Fitting a minibinder to a helical surface of an Acinetobacter chemotaxis protein

The surface covered by this binder is a mostly helical face of a chemotaxis protein from Acinetobacter. It presents a tryptophan, several phenylalanines and other nonpolar side chains, interspersed with charged and polar groups. The binder, a 76-residue miniprotein, lays a helix and a three-stranded sheet against it. All the structures and binding effects described here are computed predictions, and none has been measured.

Target sequence: MPNQTISKNNAFQVLTELDKPTKDYFFTLKEIQALHNAVIHFIGNESNPQFKKDIQTVHSVLYGSLQIISPWIDQLDQQIDAIADIAETADPTALIRAIYNDFQHLDVDVQHLKNLIKIANDAILQINPACFNHVGVEISVIQWMISAIKHMTNQLQSDIFSECDVLEQLHPTMFNAGV

Starting binder sequence: MTEERRRAKQDAALERFLEVRREAREAGLPVFATFEPSVRVSPEDGERRASLVLRYIIERDGEVQILTLIFDLVDD

Folding the sequences together gives this model.
Amino acid sequence: MPNQTISKNNAFQVLTELDKPTKDYFFTLKEIQALHNAVIHFIGNESNPQFKKDIQTVHSVLYGSLQIISPWIDQLDQQIDAIADIAETADPTALIRAIYNDFQHLDVDVQHLKNLIKIANDAILQINPACFNHVGVEISVIQWMISAIKHMTNQLQSDIFSECDVLEQLHPTMFNAGV
Amino acid sequence: MTEERRRAKQDAALERFLEVRREAREAGLPVFATFEPSVRVSPEDGERRASLVLRYIIERDGEVQILTLIFDLVDD
Repeated sequence: MPNQTISKNNAFQVLTELDKPTKDYFFTLKEIQALHNAVIHFIGNESNPQFKKDIQTVHSVLYGSLQIISPWIDQLDQQIDAIADIAETADPTALIRAIYNDFQHLDVDVQHLKNLIKIANDAILQINPACFNHVGVEISVIQWMISAIKHMTNQLQSDIFSECDVLEQLHPTMFNAGV
Repeated sequence: MTEERRRAKQDAALERFLEVRREAREAGLPVFATFEPSVRVSPEDGERRASLVLRYIIERDGEVQILTLIFDLVDD
């Protein structure tokens, strides 16, 4: 593994390498947020009292999950803008470290999202659609959307973890935890 | 419809969604995604049907494109 002194040109190249994962995480979180909003809206349109009681845990967990997602969307949007202004960056090394620090914190928060979504998924799977003749289709749609959120959240966590590992391998003098 | 058939339809729809999502990412970076579940009564048999409308708004070369996909979540 090369031991490389960080130059200004190398730092700009690393910033360019951070653009794609930053955008990927931003848009993935927006997709997950959109699915949360769709589920919450769909739940809100149902008037069946037993369904509303049975779905209460799912509803509460999804609101909690959104509180984690929304600030990260804003933060990643700011980092996308900062990378787009790469020519105006006075200290590219500082920006690189700020973005990598964000990736590490996002990894932790996405692990929390995984735990929340597992709770919601387990709760929705306990609801039997056949027991609700008038809302069985609606329950099936909610089960489907939560399962989609689960798969996307798991993939996002895996992607962030793998990217941080790759960055540390490629640029150990910049990202090595021993510094 | 049996519970086994219903679950198989749900699993197939999820697999299709995940594949279309992967293909959309390869074709371009989505700018905005919306998910609109819809439940309607089929005029053919009076049964309730569910679908999901997915819209990706993708920016490419300074142009905005809308990719619209419809997934049938329940099949008769």

In the starting model, Q10, A13, L14 and F17 of the binder's helix gather around target W144, joined by L52 and L73 from the sheet. Binder R21, R25 and Y56 make polar contacts with target E31, while binder F35, P37 and V39 cover a nonpolar stretch that includes target L35, F42 and V137. Each mutant is made from the best design so far, called the parent, and compared with it. Replacements always refer to binder positions.

The V31A change is predicted to be roughly neutral for binding. The valine, on the first strand, only grazes target F27 and K30, and alanine similarly grazes target F27 and E31. Little direct contact is at stake, which may explain the tolerance, although some contacts disappear elsewhere, including the salt bridge from binder R25 to target E31. The starting design remains the parent.

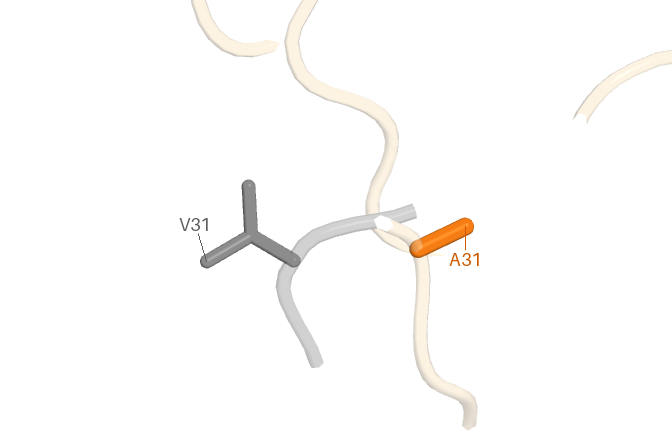
V31A is shown with the old binder laid onto the new pose, the old side chain gray and the new one orange; target residues, blue in the close-ups, are here too distant to be drawn. Here and below, any dashes link polar atoms that lie close in one sampled model; the text goes by what most predictions agree on, which may be fewer bonds.

R21H seems to hurt predicted binding severely. From the binder's helix, the arginine forms a hydrogen bond to target T28 and a salt bridge with target E31, and it rests against target M152. The histidine mutant cannot be placed reliably on the target. Histidine is shorter and mostly uncharged at neutral pH, so it probably cannot reproduce these interactions. R21 stays.

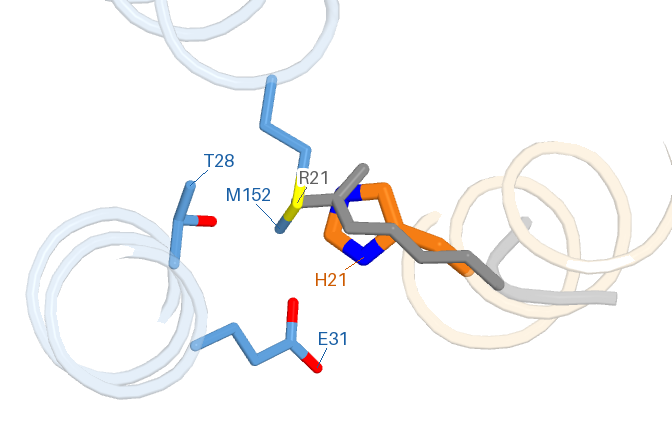
R21H is shown with target T28, E31 and M152.

Relative to the parent, A24L is predicted to favor complex formation with the target. Neither alanine nor leucine at this helix position makes a consistent contact with the target, but binder F32 now meets target K30, and binder V74 meets target V137. The benefit therefore looks indirect, perhaps because the larger side chain adjusts packing within the binder. This mutant becomes the parent.

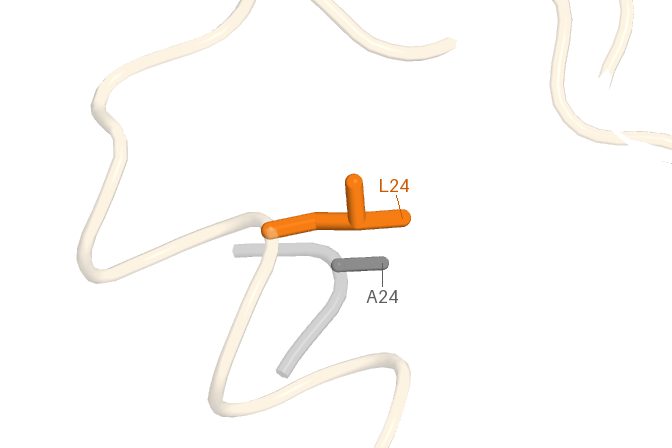
A24L is shown with no target residue near enough to be drawn.

Computed binding affinity following A50P turns out much lower. The alanine sits in the second strand, in light contact with target V137 and V141, and the mutant has no dependable bound arrangement. Proline lacks a backbone amide hydrogen and restricts backbone rotation, so it may distort the strand that also carries binder R48, L52 and Y56. The replacement is dropped.

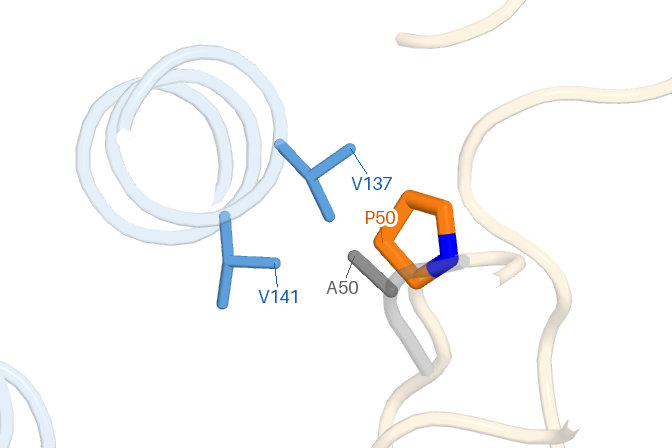
A50P is shown with target V137 and V141.

The R21F+R48D change greatly hurts modelled binding. In the parent, R21 pairs with target E31, while R48, on the second strand, pairs with target E138 and hydrogen-bonds to the backbone of target H134. No trustworthy complex emerges for the mutant. Phenylalanine cannot form a salt bridge, and aspartate could be repelled by target E138, but this pair does not separate their effects. Both arginines are retained.

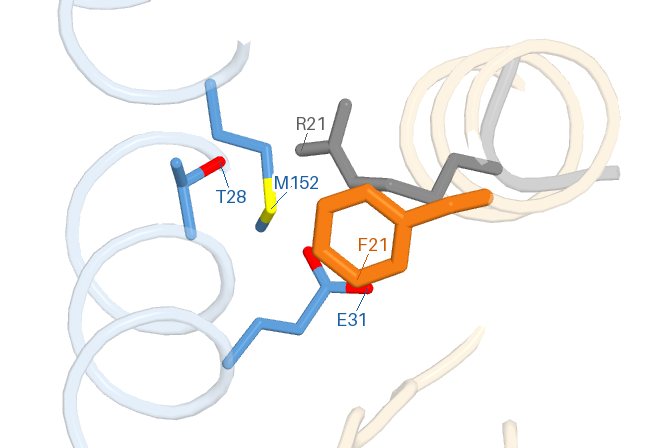
R21F is shown with target T28, E31 and M152, with the mutant laid onto the parent's pose.

F35K seems, in the prediction, to do great harm to binding. This first-strand phenylalanine lies against target A34 and L35, and with lysine the binder's position becomes uncertain. The likely reason is that these nonpolar side chains suit an aromatic ring and offer nothing to compensate for burying a charge. F35 stays.

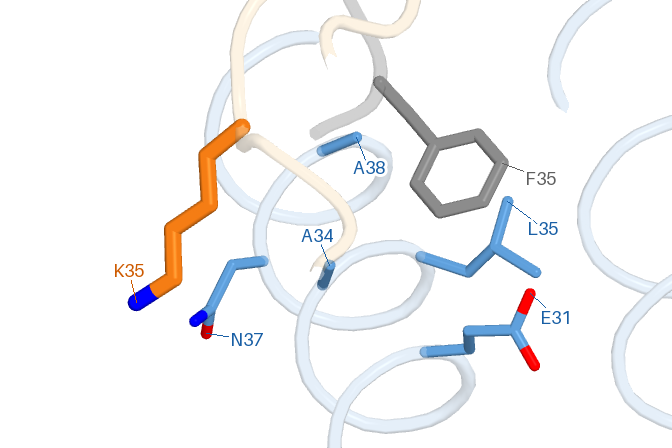
F35K is shown with target E31, A34, L35, N37 and A38, with the mutant laid onto the parent's pose.

Compared with the parent, F32Y is expected to leave complex formation about the same. Both rings, projecting from the first strand, contact target F27 and K30. The added hydroxyl apparently finds room without contributing anything useful, and the replacement is not carried forward.

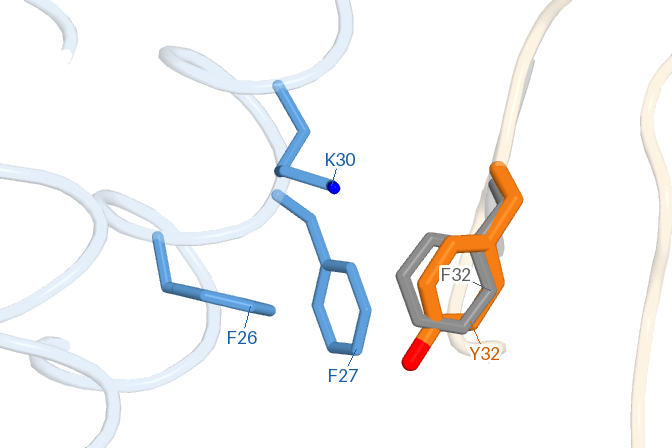
F32Y is shown with target F26, F27 and K30.

Predicted affinity following V31A, now made in the parent carrying A24L, turns out much higher. Valine and alanine both merely brush target F27, and the gains appear elsewhere. Binder R25 adds a backbone hydrogen bond with target K20 and a contact with target D24, while binder Y56 settles against target E31. Since the same replacement is neutral in the starting design, its value appears to depend on binder L24, possibly because the smaller side chain makes room for the larger one. A24L+V31A becomes the parent.

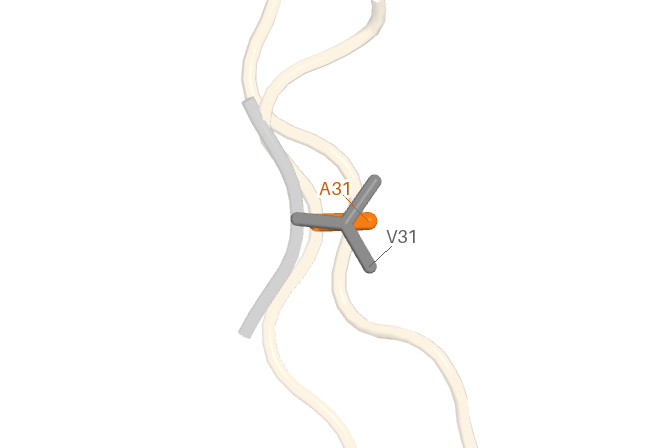
V31A is shown with no target residue close enough to appear.

The Q10F change is predicted to hurt binding badly. The glutamine, on the helix, lies against target W144 and shares a backbone hydrogen bond with it. Phenylalanine keeps the contact but loses the bond. Binder L14 also loses its contact with that tryptophan, and binder R25 its bond to target K20, suggesting that the ring crowds the site and disturbs the wider fit. Q10 is retained.

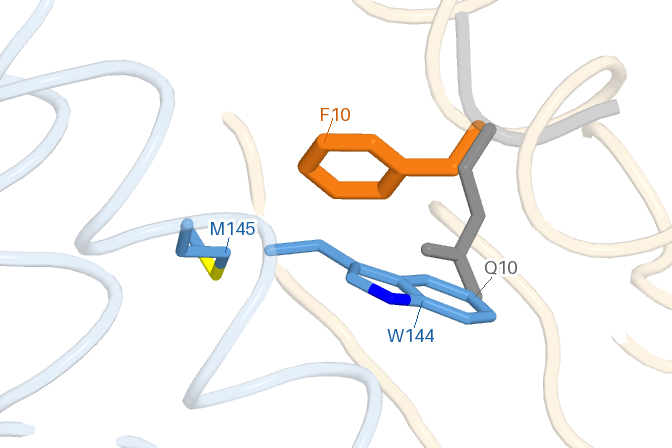
Q10F is shown with target W144 and M145, with the old binder laid onto the new pose.

R21Q seems to weaken computed binding sharply. Glutamine still touches target M152 and hydrogen-bonds to target E31, but the salt bridge and the hydrogen bond to target T28 are gone. A neutral polar group thus appears to be a poor substitute for the charge and reach of arginine. The parent is unchanged.

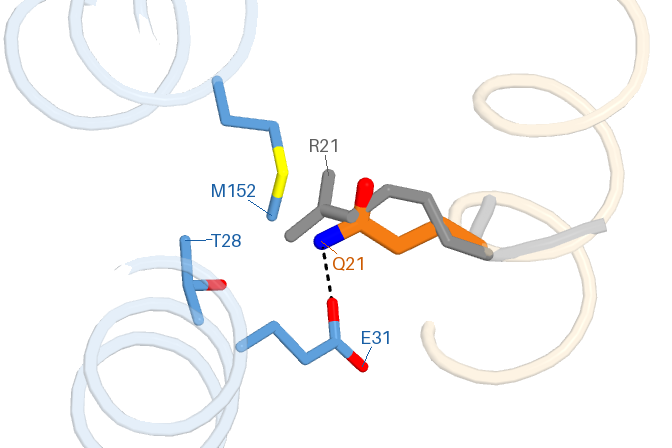
R21Q is shown with target T28, E31 and M152.

Relative to the parent, R21V is predicted to strongly disfavor complex formation. The mutant gives no reliable bound structure. Valine is short and nonpolar, so it cannot supply arginine's polar bonds to target T28 and E31. Like histidine and glutamine, it probably lacks the length and dependable positive charge that suit this site. R21 again stays.

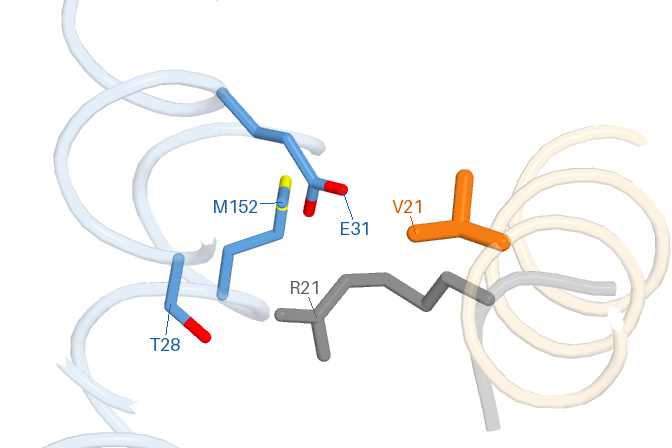
R21V is shown with target T28, E31 and M152.

Modelled affinity following P30A+D72K turns out higher. Alanine keeps the contact that the loop proline makes with target F27, and neither residue at third-strand position 72 steadily touches the target. Elsewhere, binder R25 gains a hydrogen bond to the backbone of target F27, binder P37 reaches target V141, and binder R48 leans against target H134. A more flexible loop or a more positive surface could be responsible, but neither replacement is tested alone. Both join the parent.

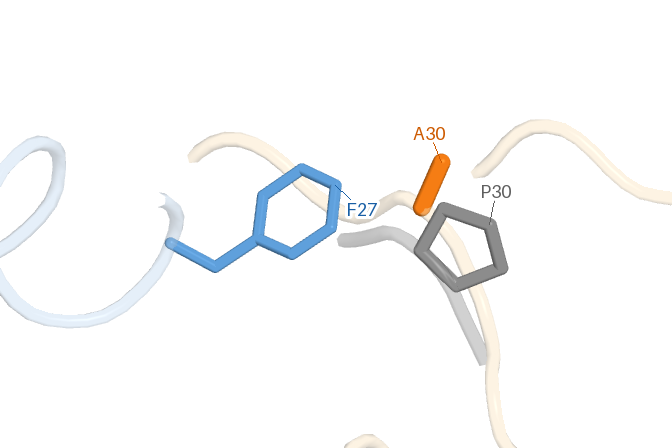
P30A is shown with target F27.

The F32D change is about neutral for predicted binding. The parent's ring contacts target F26, F27 and K30, whereas aspartate gives up that packing for a salt bridge with the same lysine. Binder F17 also gains a contact with target A148. The gains plausibly offset the losses, and the parent keeps F32.

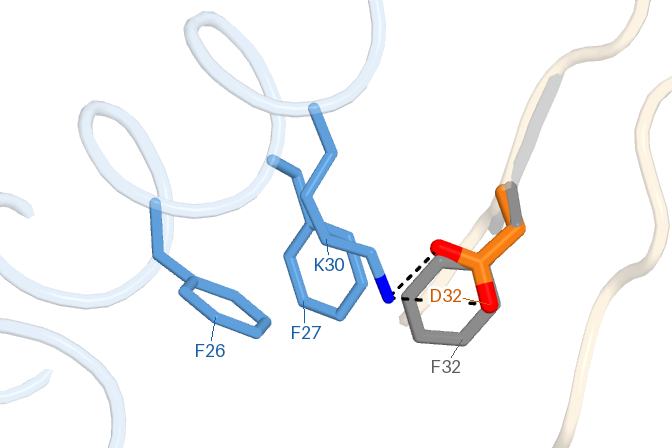
F32D is shown with target F26, F27 and K30.

L18R seems to hurt modelled binding severely. This helix leucine rests against target H151, and the arginine mutant cannot be positioned with confidence. A long, charged side chain may fit poorly where a compact nonpolar one sits, especially a turn away from the positive charge of binder R21. L18 stays.

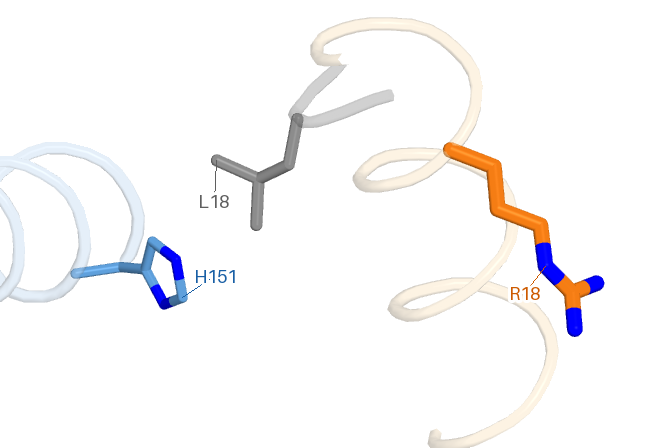
L18R is shown with target H151, with the mutant laid onto the parent's pose.

Against the parent, L14F+V39M is computed to make complex formation much less favorable. On the helix, phenylalanine keeps the leucine's contacts with target W144 and A148 and extends to target H151 and M152. On the first strand, methionine keeps the valine's contact with target F42 but loses target V137 and E138. The binder shifts, separating its A13 from target W144 and its R21 from target M152, although other contacts form. Added bulk may push it out of a better fit, with either replacement or both responsible. Neither is kept.

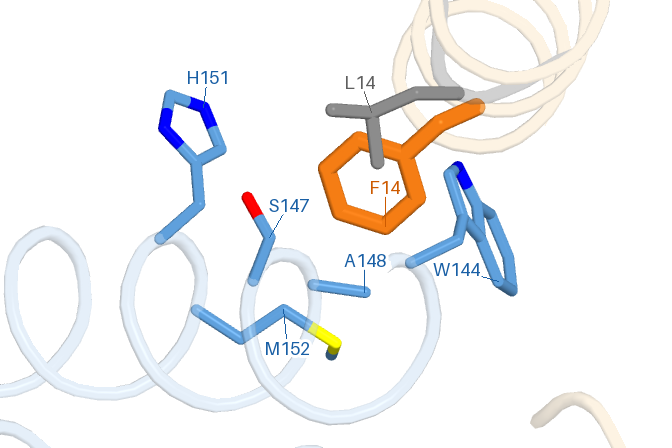
L14F is shown with target W144, S147, A148, H151 and M152.

Expected affinity following F17M turns out far lower. The helix phenylalanine contacts target M152, and methionine touches both that residue and target W144. However, binder R25 loses its contacts with target F27, and binder Y56 loses its hydrogen bond to target E31. The rigid ring may help hold the surrounding interface in place in a way that a flexible chain does not. F17 is retained.

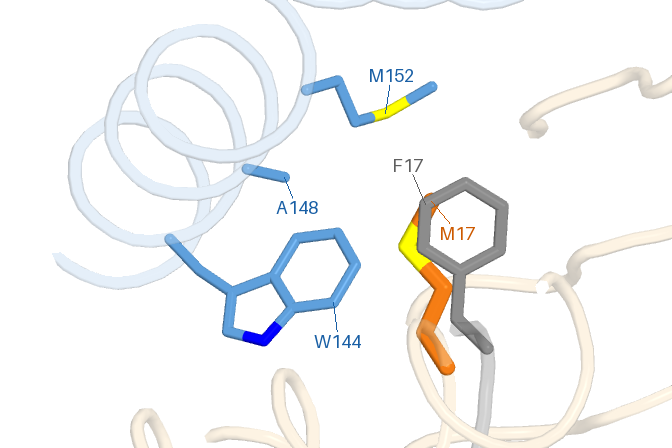
F17M is shown with target W144, A148 and M152.

The F32I change makes little difference to computed binding. Isoleucine keeps the contact with target F27 but no longer reaches target F26 or K30. Among other adjustments, binder Q10 gains a hydrogen bond to target S140, and binder R48 trades target H134 for N133. Together with the tyrosine and aspartate mutants, this suggests a permissive position. The parent is unchanged.

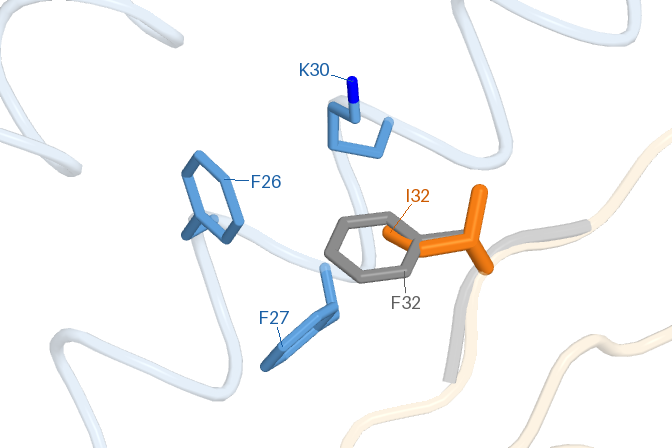
F32I is shown with target F26, F27 and K30.

A31L seems to hurt predicted binding greatly. Leucine, like alanine, only skims target F27, but its neighbors rearrange. Binder R25 trades its hydrogen bond to the backbone of target F27 for one to target T28, binder F32 leaves target F27, and binder Y56 loses its packing against target E31. This fits the idea that position 31 has little spare room once binder L24 is present. A31 stays.

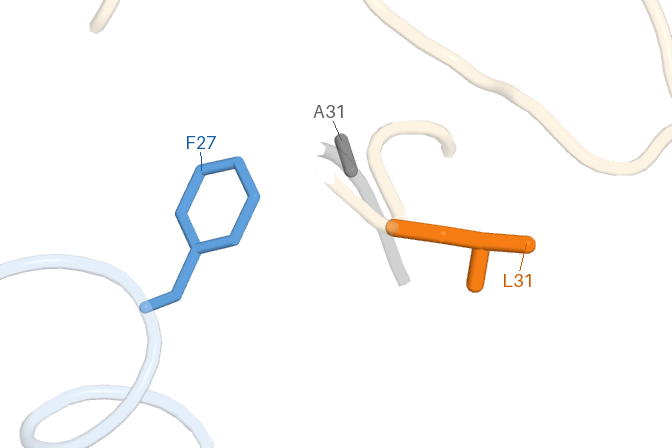
A31L is shown with target F27.

The best design overall is A24L+P30A+V31A+D72K. It is predicted to bind far better than the starting design, and its interface is modelled with confidence.

Final binder sequence: MTEERRRAKQDAALERFLEVRRELREAGLAAFATFEPSVRVSPEDGERRASLVLRYIIERDGEVQILTLIFKLVDD

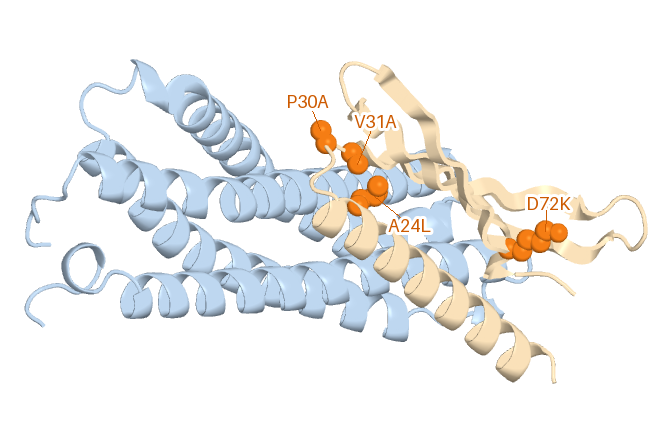
The whole final complex is shown with the target pale blue, the binder pale orange and the side chains that differ from the start as orange spheres.

The predictions favor a binder that combines close nonpolar packing with positive charges placed at the target's glutamates. Arginine at binder position 21 is the clearest preference, linking target T28, E31 and M152 with support from binder R25 and Y56 at the glutamate. Binder R48 pairs with target E138, although its contribution is not isolated. On the helix, the predictions favor glutamine at 10 beside target W144, phenylalanine at 17 against target M152, and leucine at 18 against target H151. On the sheet, they favor phenylalanine at 35 over target A34 and L35. Binder A13, L14, P37, V39, L52 and L73 supply much of the remaining nonpolar contact.

The predicted improvements come from positions with little direct contact: leucine at 24 with a small alanine at 31, and alanine at 30 together with lysine at 72. Position 32 accepts aromatic, aliphatic or acidic side chains. The predictions argue against shortening or neutralizing position 21, placing positive charge at 18 or 35, exchanging the ring at 17 for methionine, and putting proline in the strand at 50. They also disfavor extra bulk at 10, at 31, or at 14 and 39 together, even where a larger side chain touches more of the target.